Let's begin with the surface our binder covers: one face of molybdopterin molybdenumtransferase from Flavonifractor sp. An306, where two strands lie close to a patch of helices. The enzyme takes part in making the molybdenum cofactor. The binder is a nanobody, and its long third loop, CDR3, does most of the touching. Please keep in mind that every structure and every binding outcome I describe is computed; nothing here has been measured.

Here is the target: MLLAARLAELGFETETAHQGDNPAAVAEAMRELLNICDVLLTTGGVSVGDKDIFHQALPLLGAERIFWRVNLKPGTPAMYSLYKGKPILSLSGNPFAAFTTFELLARPLLAALSGEEGPRWGEGVLDTPFPKASPRRRFIRGRYENGHITLPEGHASGMLASLVGCNCLAELPAGSPPAETGTRVRILLLE
And here is the starting nanobody: QVQLQESGGGLVQAGSSLRLACAATGSLSSVDAVGWYRQAPGKQRGMVAIIDNGGRAGYADSVKGRFTISRDNAKNTVYLQMNSLKPEDTATYYCHAHNDPPNGILVVKKAYWGQGTQVTVSS

In silico complex, binder last:
Amino acid sequence: MLLAARLAELGFETETAHQGDNPAAVAEAMRELLNICDVLLTTGGVSVGDKDIFHQALPLLGAERIFWRVNLKPGTPAMYSLYKGKPILSLSGNPFAAFTTFELLARPLLAALSGEEGPRWGEGVLDTPFPKASPRRRFIRGRYENGHITLPEGHASGMLASLVGCNCLAELPAGSPPAETGTRVRILLLE
Amino acid sequence: QVQLQESGGGLVQAGSSLRLACAATGSLSSVDAVGWYRQAPGKQRGMVAIIDNGGRAGYADSVKGRFTISRDNAKNTVYLQMNSLKPEDTATYYCHAHNDPPNGILVVKKAYWGQGTQVTVSS
């Protein structure tokens, strides 16, 4: 699912702008776009730090960086900034990481801006084991039906392929051991 | 840039078919995808079907096997063929064009959807 299609489901329209590789030109373009938006989202250009285009452009714009990096897997390099009170949320270029942080960070922000309730949480029992320990808080895609959660077996690499047949993100708390069948987990509902 | 207009709705009985049309006033090849959405009173808007400019289509589970999305570039129109209609398909249907490059800047604004086209399926 494209982020634009997901935003449309949530009651927002989007326009895209191509950014170049000149930080000053990007900052000026962002200043103009911030006059016509409720939220500015960026994808890519935040993973490494000082050499990334948005790490360079946002100070030139005069935006206040609120945070960079979140204690989440995937989506660690997410960054949140404000420019004259307008939110700028910068997401990883990796499709599933961008989707995960969109649902966890952008969706509550957008719900608050539109006066809607935020995303809903539930709980379920894993029917599929997850064979990795999770030192950091982790979200994985899943399918929730009738109190049970199935995790996909595939190793899908794209956002569309990652989300086929999935309706939730299952949470594994920081410090979790490999999860066995029968483990109760919280889920973020994607509806 | 691309503007879309929905048509083809109506009142039909369960089991009937309808074809919705989404006519564009700009080139459909200039957008990454066109999606059909529906909203019933008191419910959230949901995607029904989406088609990209390469012709790949995706469907909501509730309509798979009954609905088909297609595009006709010569007529600059995207269609939603709805077969085996059920009362739960009753909704206002909307179409939207999407662009979503893998990297870039997304300007997000509250959407003001048009009137759409009403589909009412009686039992």

Both chains are numbered straight through from the first residue, so these are not standard antibody numbers.

In the starting model, the CDR3 backbone hydrogen-bonds to both target strands. Binder residues Ile105, Val107, Lys109 and Ala111 pair with target Ala17, Glu15, Glu13 and Gly11. Gly104, Leu106 and Val108 pair with target Thr43, Leu41 and the Asp38-Val39 stretch. Between them, the side chains of Ile105, Val107 and Val108 fill greasy ground. Outside the loop, binder Tyr37, Met47 and Trp113 rest on the target's first helix, and binder Asp61 forms a salt bridge with target Arg143.

The first mutant is Asn103Gln/Ile105Asn, both in CDR3. Against the target, it is predicted to perform far worse than the parent sequence, which stays. In the parent, Asn103 makes only light contact around target Thr43, while Ile105 is buried against Leu33, Leu40 and Phe54. The new contacts can't be read with confidence. A likely reason is that polar asparagine suits that greasy pocket poorly.

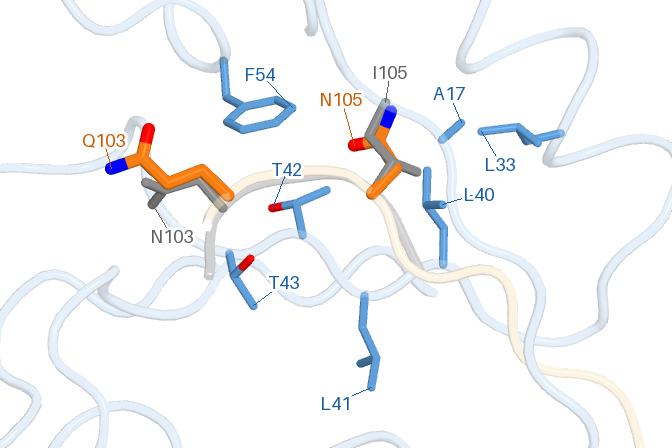
Ile105Asn and Asn103Gln, shown near target residues Leu33, Leu40, Thr43 and Phe54. Here and below, any dashes link polar atoms that lie close in one sampled model; the text follows the consensus of the predictions, so the two can differ.

Next, Gly104Ile/Val107Ile, again in CDR3. The predicted consequence for complex formation is a large loss, and the parent sequence stands. Gly104 meets target Thr43 through backbone hydrogen bonds alone; Val107 packs on Leu33, Ile36, Cys37 and Leu40. The model doesn't place the mutant reliably. Isoleucine is bulkier than either residue it replaces, so crowding is plausible, though we can't say at which position.

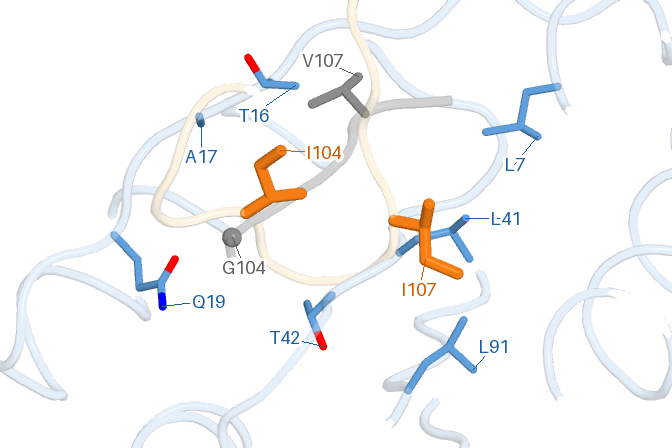
Val107Ile and Gly104Ile, laid onto the earlier design's pose, near target residues Leu7, Ala17, Gln19 and Thr42.

Now a triple mutant: Asn99Phe/Lys109Arg/Ala111Thr. We'd expect its binding to be much weaker than the parent sequence's, so nothing carries forward. Asn99 sits lightly by target Ala4 and Thr16, Lys109 bridges to Glu15, and Ala111 packs on Phe12 and Glu13. No trustworthy set of new contacts emerges. Arginine keeps lysine's positive charge, so charge loss is not the explanation; beyond that, the contacts don't settle it.

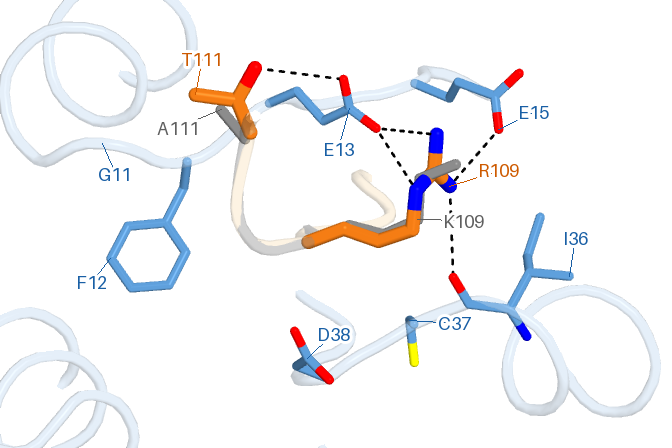
Lys109Arg and Ala111Thr beside target residues Phe12, Glu13, Glu15 and Ile36.

The next mutant is Asn103Gln/Ile105Glu/Ala111Val. In the computation, this combination is predicted to weaken binding severely, and the parent sequence is kept. Position 105 is the one facing target Leu33, Leu40 and Phe54, and the replacement puts a negative charge there. The modelled interface is too uncertain to compare contact by contact. Burying a charge among greasy side chains is probably costly, but the other two replacements may contribute.

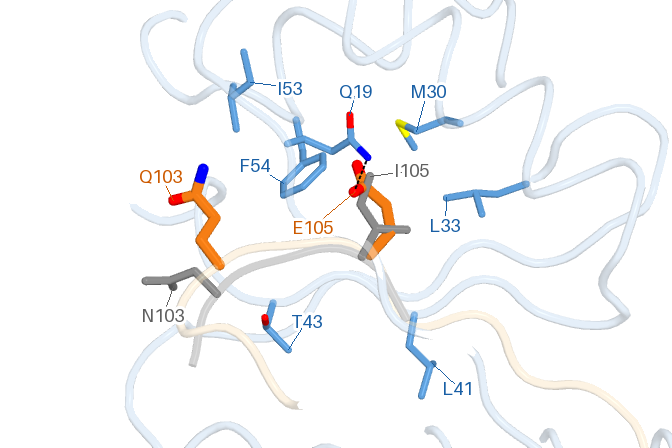
Ile105Glu and Asn103Gln with target residues Gln19, Leu33, Thr43 and Phe54.

Consider Ile50Trp/Asn99Gly, one replacement in CDR2 and one in CDR3. Predicted binding to the target is far lower, and the parent sequence remains. Both original residues touch the target only lightly, Ile50 at Ala5 and Asn99 at Ala4 and Thr16. The mutant's own contacts are unclear. Tryptophan is much larger than isoleucine and may not fit beside the helix, but glycine arrives with it, so the blame stays shared.

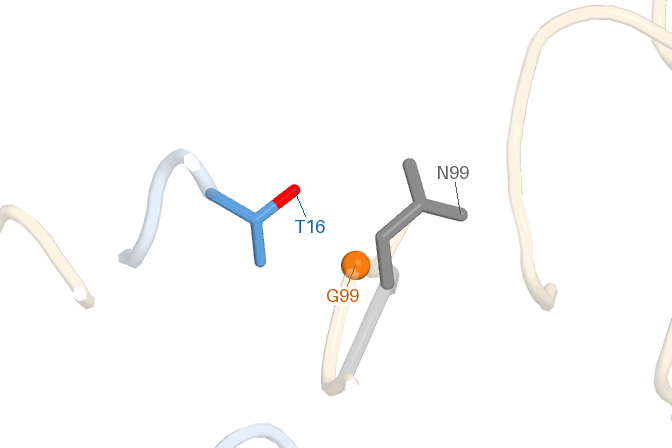
Asn99Gly near target residue Thr16.

Val107Met/Ala111Tyr comes next. It is likely, relative to the parent sequence, to be detrimental to binding the target, by a clear but not extreme margin in the prediction. The parent is retained. This time the model is readable. Met107 keeps its backbone pairing with target Glu15 and its packing on Leu33, Ile36 and Cys37, but loses Leu40. Tyr111 keeps the old contacts with Gly11, Phe12 and Glu13, and binder Lys110 even gains a salt bridge to target Glu116. Perhaps the poorer fit at 107 outweighs that gain; the contacts alone don't prove it.

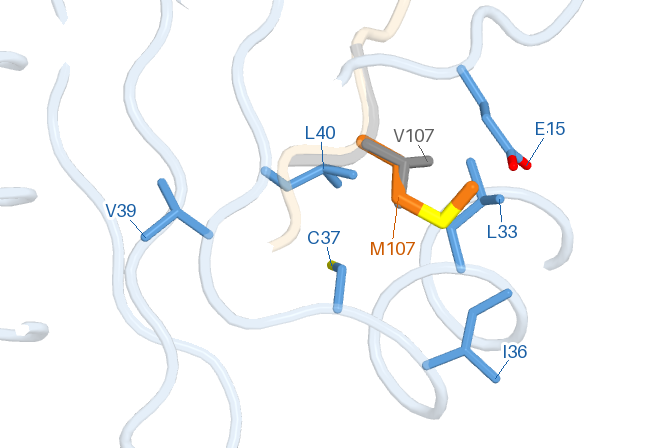
Val107Met among target residues Glu15, Leu33, Ile36 and Leu40.

Move to the start of CDR3, with His98Phe/Asn99Thr/Asp100Asn. Against the target, this mutant is predicted to perform worse than the parent sequence, which again stays. Phe98 adds Ala8 to the packing on Ala4 and Ala5, and binder Tyr37 gains a hydrogen bond to the backbone of Ala5. Against that, Asp100 gives up its hydrogen bond to the backbone of target Leu3, and Asn100 packs on Leu2 instead. That lost bond may matter, but three changes are mixed here.

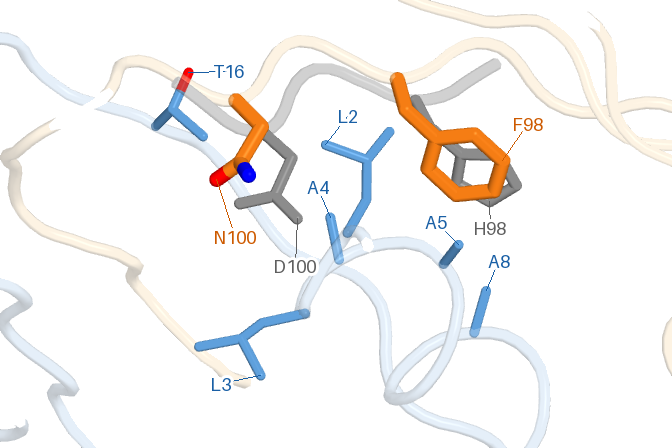
Asp100Asn and His98Phe with target residues Leu2, Leu3, Ala4 and Ala8.

Then Val108Leu/Ala111Glu. The predicted consequence for complex formation is a large loss, and the parent sequence holds. Val108 packs on target Leu7, Phe12, Val39 and Leu41, while Ala111 lies against Phe12 and Glu13. The new arrangement isn't resolved with any confidence. The replacement at 111 sets a negative charge near target Glu13, so repulsion is a reasonable suspicion, without clearing leucine at 108.

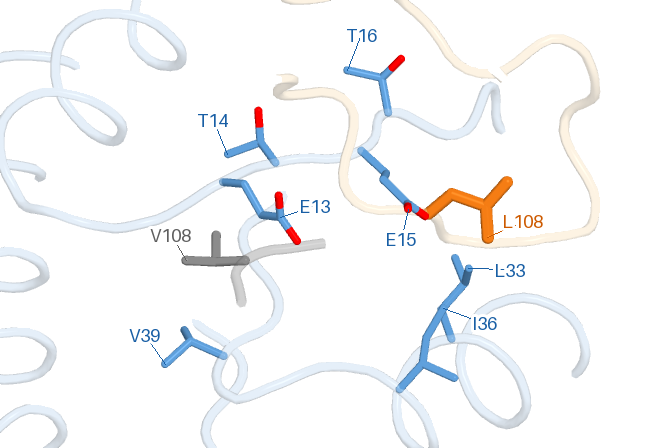
Val108Leu, laid onto the earlier design's pose, near target residues Glu13, Leu33, Ile36 and Val39.

The next mutant changes three CDR3 positions: Asn103Asp/Gly104Ala/Val108Lys. We'd expect binding to be much weaker than the parent sequence's, and none of it is carried on. Val108 is the greasy contact we just met, and Gly104 the backbone partner of target Thr43. Their replacements have no dependable modelled contacts. Lysine's charge probably sits badly against Leu7, Phe12 and Leu41, though even the small step from glycine to alanine could share in the loss.

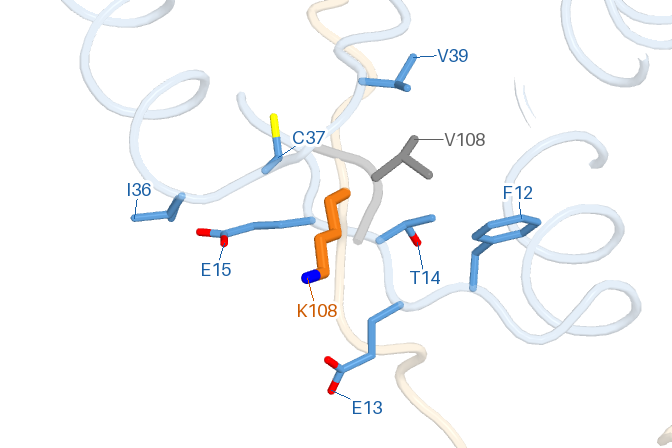
Val108Lys beside target residues Phe12, Glu15, Ile36 and Val39.

Now Gly104Gln/Ile105Met. In the computation this pair is predicted to weaken binding, plainly though not drastically, so the parent sequence stays. Met105 is still greasy, unlike the asparagine and glutamate tried there earlier, while Gln104 puts a long side chain where there was none. The predicted contacts are too unsure to separate the two effects.

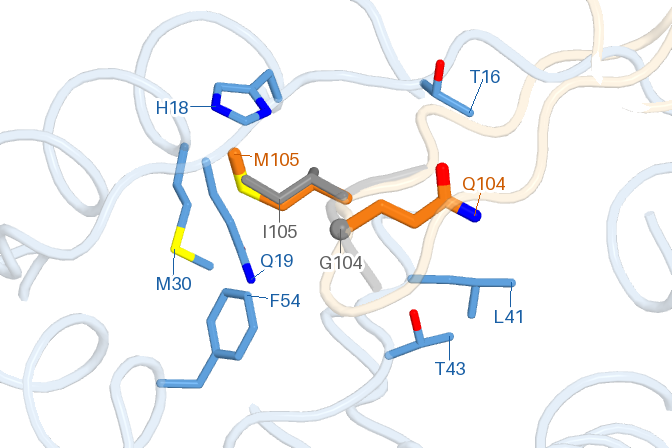
Ile105Met and Gly104Gln near target residues Gln19, Leu41, Thr43 and Phe54.

Gly104Val/Val107Ile revisits two familiar positions. Predicted binding to the target is much lower, and the parent sequence is unchanged. Val107 occupies the patch formed by Leu33, Ile36, Cys37 and Leu40; Gly104 pairs with Thr43. Once more the mutant has no reliable interface. Added bulk is a fair suspect, but the same isoleucine at 107 has only been seen alongside a changed glycine.

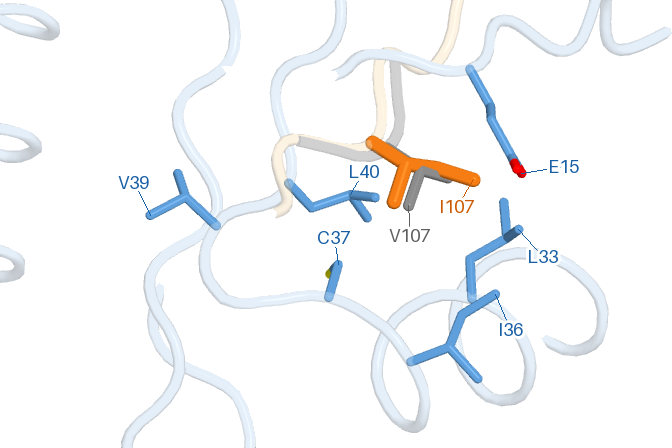
Val107Ile with target residues Glu15, Leu33, Ile36 and Leu40.

Next comes Lys109Arg/Lys110Arg/Ala111Leu. Relative to the parent sequence, it is likely beneficial for binding the target, a clear gain in the prediction, and all three replacements become part of the new parent. Arg109 now bridges to both Glu13 and Glu15 and packs on Ile36. Arg110 keeps its backbone hydrogen bond to Asp38 and adds packing on Ser114. Leu111 keeps Gly11, Phe12 and Glu13 and reaches Ala8. More charge pairing and more greasy contact would fit the gain, shared among the three.

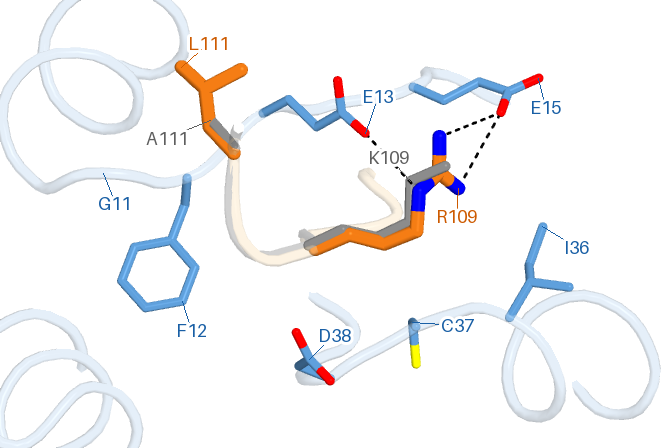
Lys109Arg and Ala111Leu with target residues Phe12, Glu13, Glu15 and Ile36.

On that parent we place Asp52Leu/Pro101Asn. Against the target, this mutant is predicted to perform better than the parent sequence, and both replacements are kept. The contacts say little about why. Asp52, in CDR2, has no lasting contact, and Leu52 only brushes target Leu2. Asn101 packs on Thr16 just as Pro101 did, while binder Ile105 picks up packing on Ala17.

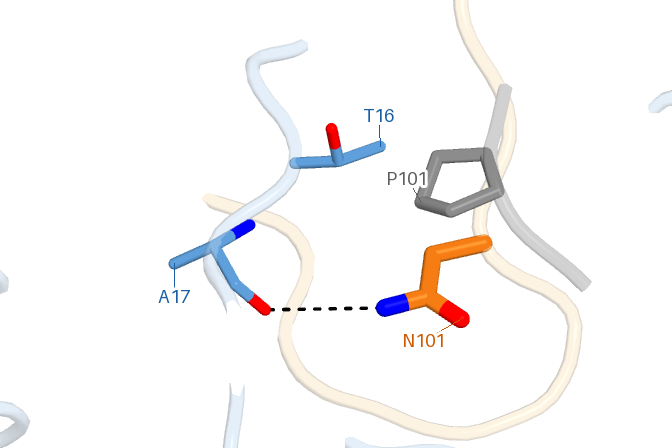
Pro101Asn near target residues Thr16 and Ala17.

Now Ile50Leu/Leu106His. The predicted consequence for complex formation is a gain, and both replacements join the parent sequence. Leu50 packs steadily on Ala5, where Ile50 had only grazed it. His106 keeps Leu3, Thr16 and Leu41, adds packing on Thr42 and Thr43, and hydrogen-bonds to Thr16 and Thr43. Arg109 loses its bridge to Glu15, yet the polar match of histidine with the threonines probably helps, alongside whatever Leu50 brings.

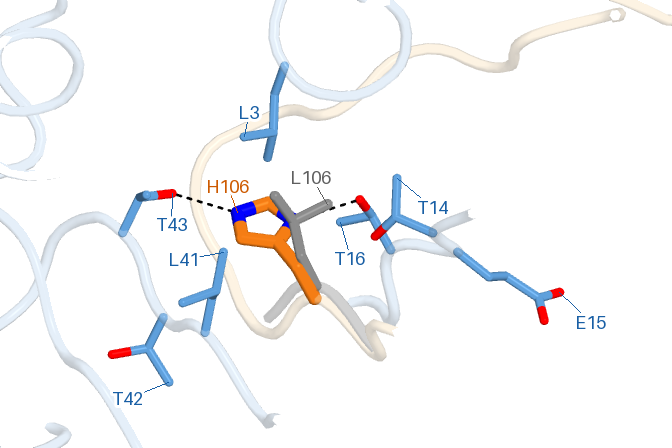
Leu106His among target residues Leu3, Thr16, Leu41 and Thr43.

Take Pro102Thr/Gly104Ser/Arg109Met. We'd expect binding to be much weaker than the parent sequence's, and the parent survives intact. Pro102 packs on Thr16, Gly104 pairs with Thr43, and Arg109 bridges to Glu13 while packing on Ile36 and Cys37. The mutant's pose is unreliable. Methionine has no charge to offer Glu13, a likely part of the cost, but not a separable one.

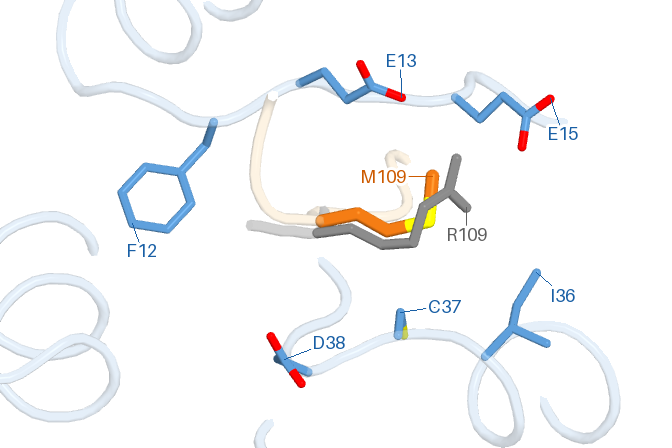
Arg109Met with target residues Glu13, Glu15, Ile36 and Cys37.

And Asp100Ser/Gly104Leu. In the computation, this mutant is predicted to weaken binding severely, so the parent sequence stays as it was. Here the contacts are readable. Leu104 gains packing on Gln19 and Phe54 and still pairs with Thr43; Ser100 packs on Met1. But binder Arg45 loses its hydrogen bond to the backbone of Glu9, and Asn101 its bond to the backbone of Ala4. The bulkier residue at 104 may shift the neighbors, though serine could contribute.

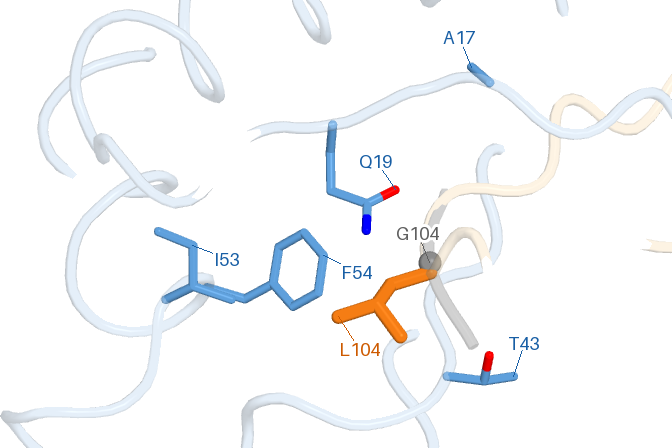
Gly104Leu near target residues Ala17, Gln19, Thr43 and Phe54.

So the overall best is the mutant that brought in Leu50 and His106, on top of Leu52, Asn101, Arg109, Arg110 and Leu111. It is predicted to bind far better than the starting nanobody.

Its full sequence: QVQLQESGGGLVQAGSSLRLACAATGSLSSVDAVGWYRQAPGKQRGMVALILNGGRAGYADSVKGRFTISRDNAKNTVYLQMNSLKPEDTATYYCHAHNDNPNGIHVVRRLYWGQGTQVTVSS

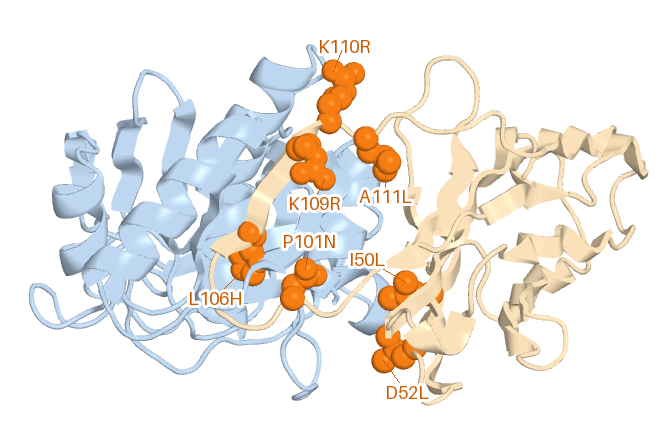
The whole final complex, target pale blue and binder pale orange, with side chains that differ from the start as orange spheres.

What does this target want from a binder? The predictions favor a CDR3 whose backbone pairs with both strands, with greasy side chains at 105, 107 and 108. Asparagine, glutamate and methionine at 105, isoleucine and methionine at 107, and leucine and lysine at 108 all came in losing combinations, so keeping isoleucine, valine and valine is the safer reading. Keep glycine at 104: six different replacements there all sat in losing mutants, though never alone.

At 109, a positive charge suits target Glu13 and Glu15. Arginine appears in both a losing and a winning mutant, so its company matters. At 111, leucine is the one replacement found in a gain; threonine, valine, tyrosine and glutamate were not. At 106, histidine can serve the threonines and the greasy surface together. At 50, modest leucine looks better than bulky tryptophan, again with partners involved. Asn103 and Asp100 are best left alone on present evidence. Above all, the predictions advise against putting charge into the greasy pockets or bulk beside Thr43.